The starting design is a nanobody directed against a bacterial histidinol-phosphatase, and it meets a surface made mostly of loops.

Target sequence: MIANYHTHTARCHHADGTDREYVEAAIAAGMTTLGFSDHTPQFYPNGFVSNMRMTPEEAPEYVRSIRELAREYQDKIRIYVGFEAEYWPRMFGKLWEYCRELGVDYLILGQHFYDGDNTLYFGSRLEEKEMLTLYVDRVLEALSTGCFSYVAHPDLPNFVGDPAWYSSEMRRLCEGAKKMNVPLEVNMLGFVGHRQYPCERFFKIAREVGNEIVLGCDAHTPKSLSDIESQNALLTFANRLGLSPLPEISLRAV

Starting nanobody: QVQLVESGGGSVQAGGSLRLSCAASGNLSANGELGWFRQAPGKEREGVAALMRAFYLPYYADSVKGRFTVSLDNAKNTVYLQMNSLKPEDTALYYCAASKDSYFNGKIDEDDMDYWGQGTQVTVSA

Backbone model:
Amino acid sequence: MIANYHTHTARCHHADGTDREYVEAAIAAGMTTLGFSDHTPQFYPNGFVSNMRMTPEEAPEYVRSIRELAREYQDKIRIYVGFEAEYWPRMFGKLWEYCRELGVDYLILGQHFYDGDNTLYFGSRLEEKEMLTLYVDRVLEALSTGCFSYVAHPDLPNFVGDPAWYSSEMRRLCEGAKKMNVPLEVNMLGFVGHRQYPCERFFKIAREVGNEIVLGCDAHTPKSLSDIESQNALLTFANRLGLSPLPEISLRAV
Amino acid sequence: QVQLVESGGGSVQAGGSLRLSCAASGNLSANGELGWFRQAPGKEREGVAALMRAFYLPYYADSVKGRFTVSLDNAKNTVYLQMNSLKPEDTALYYCAASKDSYFNGKIDEDDMDYWGQGTQVTVSA
């Protein structure tokens, strides 16, 4: 892997390591491009405090820390700073404006929750057709904003209902992403952790549609970036499905 | 084969604290949930607290919010339940449980759990 754009920091409360440790691990693995994309801060209307993301007050320090490392290591690795963002229609406008104020480089779309991280997790065991359709609708609406560089773990939904409904809805997702030229991620965290993603049923559809593919570490520890064996296994998985992952991608400016 | 072993139960006066531990062995899914349930004499087993492993995200029954804290030590593969401000109503046999899949919707449902420990007794005297 020469480029990875999916890297968390300890500020999300479910990752470890210092920002520098992530940079050093990426260099040790021979990466020439590293993007940080921790969970966004959020502006909840009811004073809810999320424990899986940085606060808005912490975000300037996050950006500053990564920018300082980018300058320090400029002769060894290109470093971008961005976020993994949810698309919640009523909250996204303010979040987007804040990301622009912070001066981040990019967003990736990580649609995990229905309407706030205290609501339904889309990776839960889903039986209802309507929840899969809602997921696809949210992803496609997010992509239509033009704000997202790629879709992280697009196959996150653990849908256990009608296989024909899965195929129809996920094809609609893949076709929309293809039309808008937005790559789809094959996710290493899920692969190593034996999660429901990445999954063959989704990426067979993506192959048929001809989607652009990117590998993402989804690193929550510096070791994920230096684990060349797992990175090669992920590439082998993608290649066996007939995918040709992009070595690097063009980022959409914020 | 997944095994869950609870420890840390005992007797305490009302207002006291206890910490329960649950050591997990075997192949647990990284995407599943770890949780605590309890059964008082003559009552149905009820959910107390759980942790969504994907995000280390805790959730609680209303009766224990603000008093109990669930946490996970990944290195030891051990989930904890810190119980503060204990009441006689908290007297029960406490069970650790784990699921293969996430079922997060804000509820702690025993029907979602695939693996169970044998339980550890907590007794709170008035």

Residues are numbered sequentially along each chain, not by an antibody scheme. In the binder's CDR2, Phe55 lies among the target's His14, Met52, His112, Phe113 and Tyr121. In CDR3, Asp101 forms a salt bridge with target Arg125, while Phe104 rests against target Phe113, Asn118, Thr119 and Tyr121. From CDR1, Asn31 hydrogen-bonds to target Tyr121 and Gln196.

All structures and binding changes described here are computed, not measured. Each variant is made from, and compared with, the best design so far, called the working design.

## Variant 1: P58T

P58T in CDR2 leaves predicted binding essentially unchanged. Proline lies against target Asn51, whereas threonine only grazes it, suggesting that this contact matters little here. The starting design is kept.

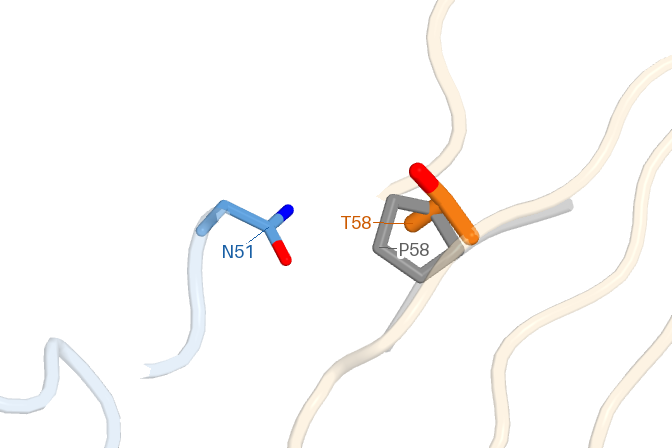
P58T beside target Asn51, with the old side chain in gray, the new one in orange and target residues in blue. Here and below, any dashes link polar atoms that lie close in one sampled model; the text goes by what most predictions agree on, which may be fewer bonds.

## Variant 2: F55E, P58T and D101E

Together, F55E, P58T and D101E are predicted to boost binding. Glu55 keeps phenylalanine's contacts with target Met52, His112 and Tyr121 but gives up His14 and Phe113. Thr58 now hydrogen-bonds to target Asn51, as does the backbone of binder Tyr56. The longer Glu101 retains the salt bridge to target Arg125 and reaches Asn158 with a hydrogen bond. The added polar contacts may explain the gain, though no single substitution can be credited. This becomes the working design.

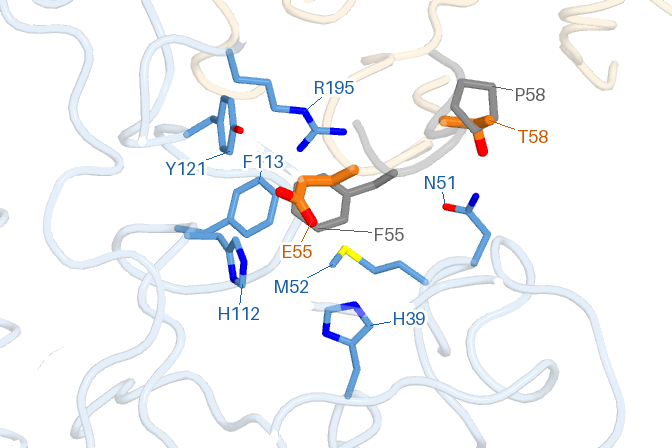
F55E and P58T among target residues including Asn51, Met52, His112 and Tyr121.

## Variant 3: L57H and N105R

Predicted affinity rises with L57H and N105R. Histidine preserves leucine's contacts with target Met52, Phe113 and Asp117, and its polar ring adds hydrogen bonds to Asn118 and the Asp117 backbone. Asn105 touches only target Leu120; arginine also reaches Met131, hydrogen-bonds to Ser124 and the Arg125 backbone, and forms a salt bridge with Glu128. Either substitution could account for the improvement, and both are carried forward.

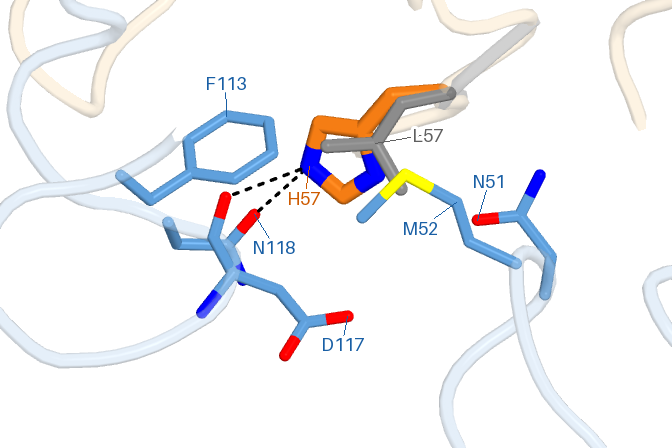
L57H with target Asn51, Met52, Phe113, Asp117 and Asn118.

## Variant 4: F104R

F104R makes a far poorer predicted binder. Phenylalanine sits against target Phe113, Asn118, Thr119 and Tyr121, and its backbone bonds to that of Tyr121. Arginine abandons these for target Leu120 and a salt bridge with Glu128, while neighboring binder Arg105 loses its hydrogen bonds. The new charge pair apparently cannot replace a well-seated ring, and Phe104 stays.

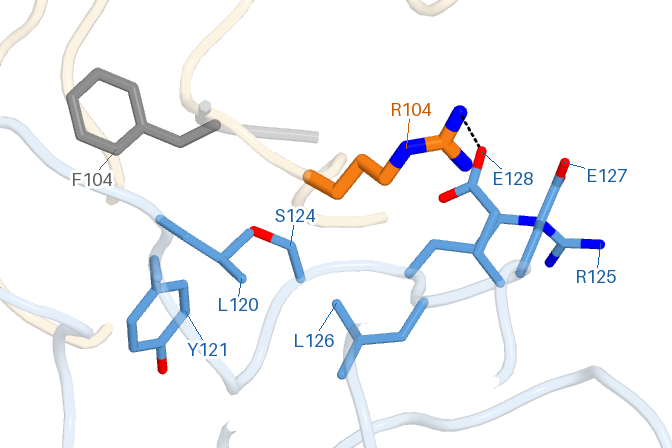
F104R near target Leu120, Tyr121 and Glu128.

## Variant 5: E55A, Y103V and G106P

The combination of E55A, Y103V and G106P is strongly disfavored by the calculation, which yields no reliable placement of the nanobody. In the working design, Glu55 hydrogen-bonds to target Tyr121, Tyr103 leans on Arg125, and Gly106 skims Asn118 and Thr119. Shorter side chains or a stiffer CDR3 could be responsible, but the cause is unresolved. None is retained.

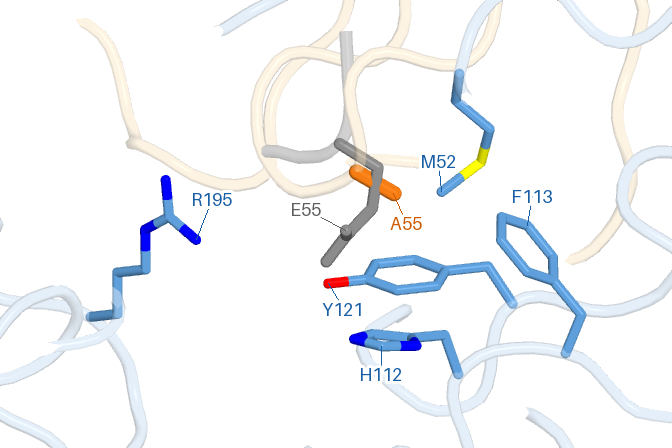
E55A with target Met52, His112, Phe113, Tyr121 and Arg195.

## Variant 6: E101D, S102D and G106L

Predicted binding is much weaker with E101D, S102D and G106L, and the modelled complex is too uncertain to interpret. Aspartate at 101 already pairs with target Arg125 in the starting design, so suspicion falls more on the charge replacing Ser102, beside target Tyr121 and Ser124, or on the bulk replacing Gly106. The working design stands.

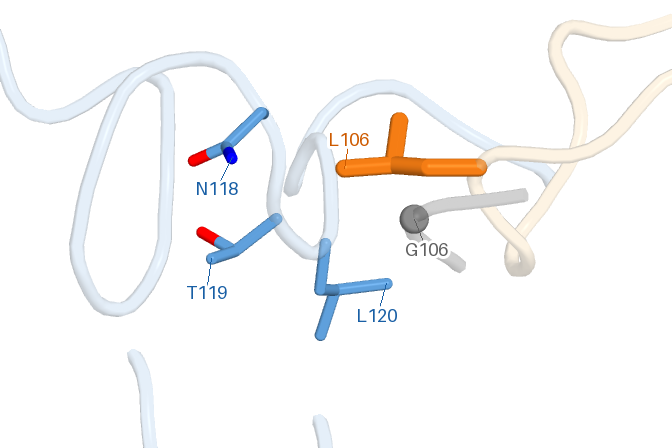
G106L beside target Asn118, Thr119 and Leu120.

## Variant 7: S102D and R105F

S102D with R105F is predicted to diminish binding sharply, again without a trustworthy arrangement of the chains. Aspartate may fit badly where serine meets target Tyr121 and Ser124, and phenylalanine cannot reproduce arginine's hydrogen bonds or its salt bridge with target Glu128. The effects cannot be separated, and both are dropped.

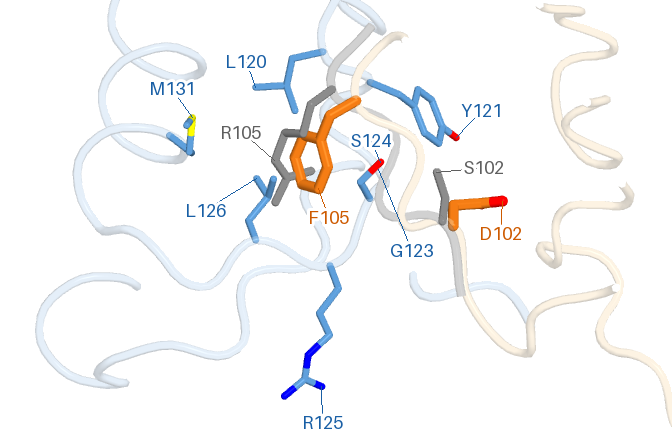
R105F and S102D near target Leu120, Tyr121, Ser124, Arg125 and Met131.

## Variant 8: F104L

With F104L, predicted affinity falls steeply. Leucine touches only target Leu120, losing the ring's contacts and the backbone bond to Tyr121. Hydrogen bonds from binder Glu55, Tyr56 and Glu101 also disappear. Since neither arginine nor leucine fills the site, it probably requires a flat aromatic shape rather than hydrophobicity alone. Phe104 is kept.

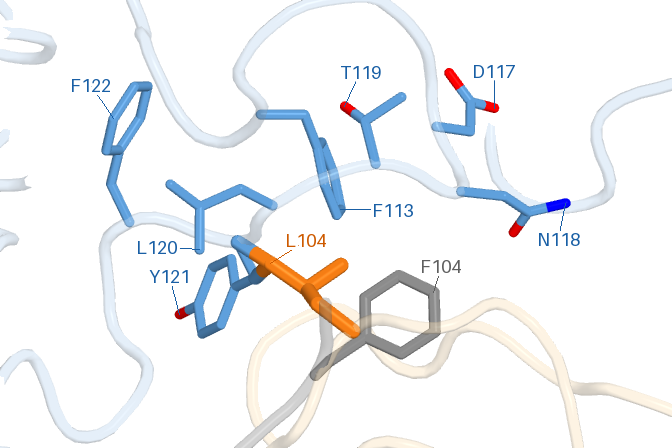
F104L with target residues including Phe113, Asn118, Leu120 and Tyr121.

## Variant 9: G106E

The calculation heavily disfavors G106E. Like glycine, glutamate makes only marginal contact near target Asn118, but binder Phe104 loses target Phe113 and Asn118, and binder His57 also loses Phe113. Glycine may supply the space or backbone freedom needed to seat Phe104, which would also fit the variants containing proline and leucine here. Gly106 remains.

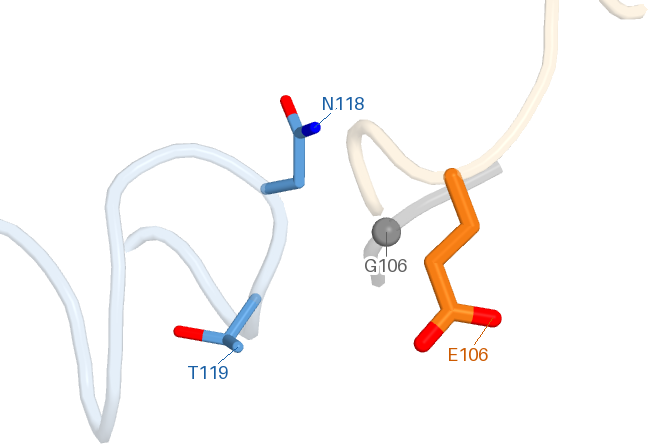
G106E beside target Asn118 and Thr119.

## Variant 10: R105E

R105E gives weaker predicted binding. Glutamate just brushes target Thr119 and Leu120, forfeiting arginine's hydrogen bonds, salt bridge and reach to Met131. A shorter, negative side chain plausibly suits a site near target Glu128 poorly, so arginine is retained.

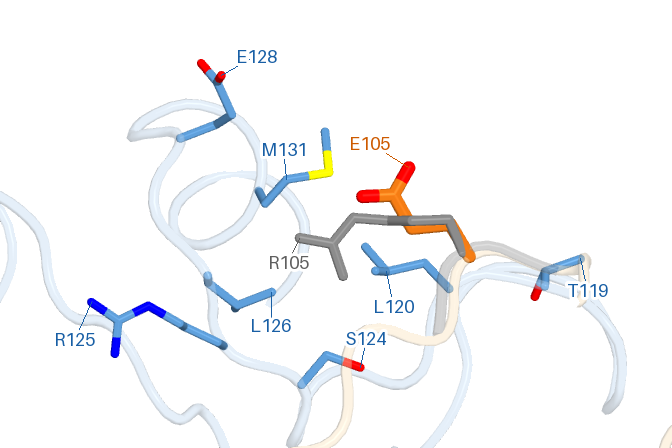
R105E near target Thr119, Leu120, Glu128 and Met131.

## Variant 11: E101R and R105N

Pairing E101R with R105N produces a much poorer predicted binder, with no dependable binding geometry. Arginine at 101 would bring a positive charge toward target Arg125, while asparagine at 105 undoes an earlier extension toward Met131. Repulsion and lost contact may both contribute. Neither substitution is adopted.

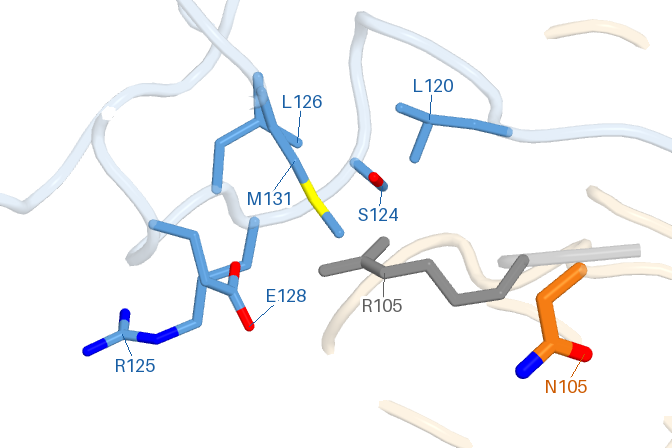
R105N, laid onto the earlier design's pose, near target Leu120, Arg125, Glu128 and Met131.

## Variant 12: S102G

S102G is predicted to diminish binding greatly. Glycine keeps the backbone hydrogen bond with target Arg125 but loses serine's contacts with Tyr121 and Ser124. Binder His57 and Glu101 also lose their bonds to target Asn118 and Asn158, respectively. A small, uncharged side chain seems to steady the loop here, and Ser102 stays.

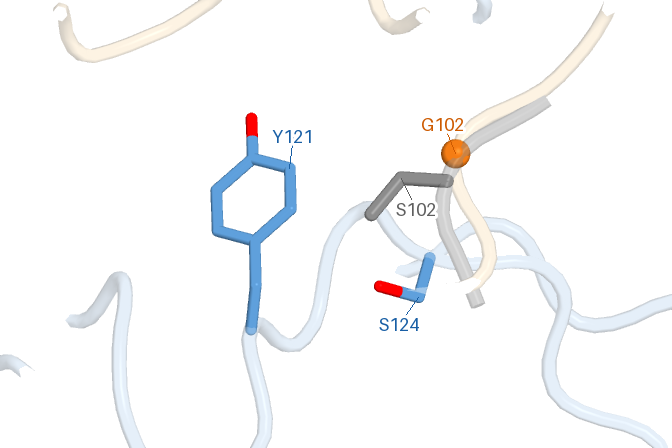
S102G beside target Tyr121 and Ser124.

## Variant 13: M52L

Predicted binding is stronger with M52L in the binder's CDR2. Leucine meets the same target residues as methionine, Phe113 and Tyr121, and its branched, less flexible shape may fit their rings better. Binder Ser102 and the Phe104 backbone gain hydrogen bonds to target Ser124, while Arg105 loses its bond to Ser124 and its salt bridge with Glu128. That salt bridge thus appears dispensable. Leu52 joins the working design.

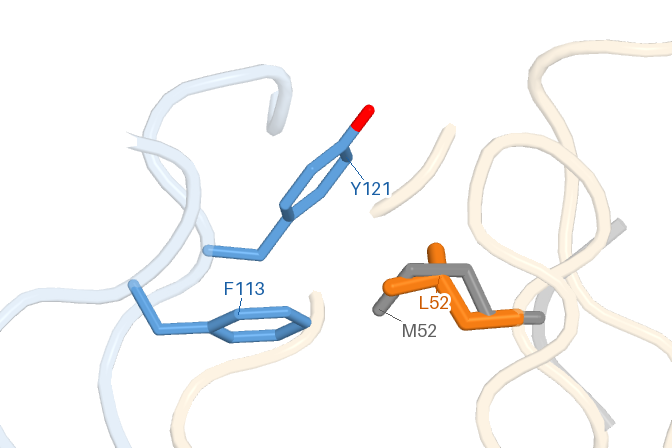
M52L against target Phe113 and Tyr121.

## Variant 14: E101I

E101I has no appreciable effect on predicted affinity. Isoleucine still lies against target Arg125, without glutamate's salt bridge or its hydrogen bond to Asn158. Nonpolar contact with the arginine may therefore be sufficient at this position. With nothing gained, Glu101 is kept.

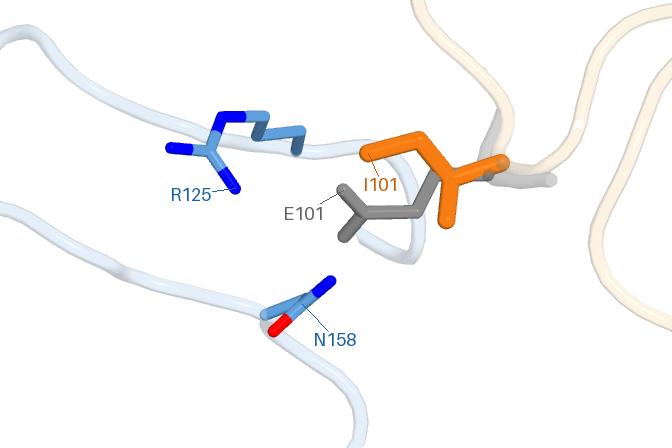
E101I with target Arg125 and Asn158.

## Variant 15: R105K

The calculation is largely indifferent to R105K. Lysine loses the hydrogen bond to the target's Arg125 backbone but maintains contact with Leu120 and Met131. Set beside the glutamate result, this suggests that length and positive charge matter more than arginine's particular bonds. The working design keeps Arg105.

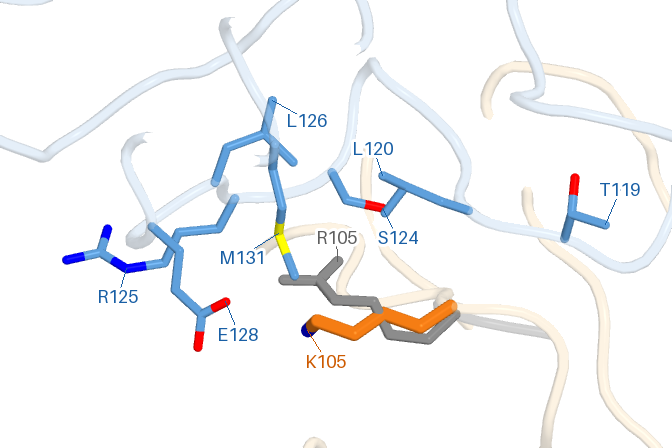
R105K near target Leu120, Arg125, Glu128 and Met131.

## Variant 16: E33D

E33D in CDR1 is favored by the calculation. Neither glutamate nor aspartate makes lasting contact with the target, and binder Ser102 and Phe104 lose their hydrogen bonds to target Ser124. The contacts do not explain the gain, which may arise within the nanobody. Asp33 is carried forward.

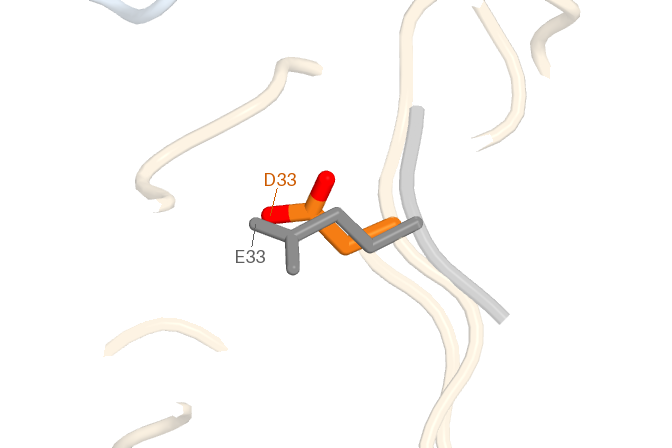
E33D, with no target residue close enough to be drawn.

## The final design

The best design overall carries E33D, M52L, F55E, L57H, P58T, D101E and N105R. It is a far better predicted binder than the starting nanobody, and its interface is modelled with confidence.

Final nanobody: QVQLVESGGGSVQAGGSLRLSCAASGNLSANGDLGWFRQAPGKEREGVAALLRAEYHTYYADSVKGRFTVSLDNAKNTVYLQMNSLKPEDTALYYCAASKESYFRGKIDEDDMDYWGQGTQVTVSA

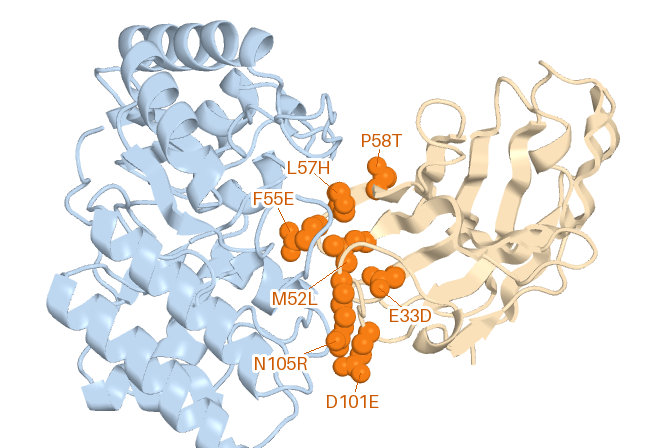
The final complex, with the target in pale blue, the binder in pale orange and side chains that differ from the start as orange spheres.

## What the target asks of a binder

The predictions favor an interface centered on target Phe113 and Tyr121, met by an aromatic ring at binder position 104 and an aliphatic side chain at 52, preferably leucine. Nearby, they favor serine at 102 and glycine at 106. Position 105 is best served by a long, positive side chain reaching target Leu120 and Met131, while 101 accepts glutamate or isoleucine against target Arg125.

In CDR2, the favored designs offer hydrogen-bonding groups: Glu55 to target Tyr121, His57 to Asp117 and Asn118, and Thr58 to Asn51. These gains come only in combinations, so their individual worth is uncertain. Aspartate is preferred at 33 for reasons the interface does not reveal.

The calculations argue against replacing the ring at 104, removing the side chain at 102, or placing glutamate at 105 or 106. Aspartate at 102, arginine at 101, and proline or leucine at 106 also warrant caution, although each is seen only alongside other substitutions.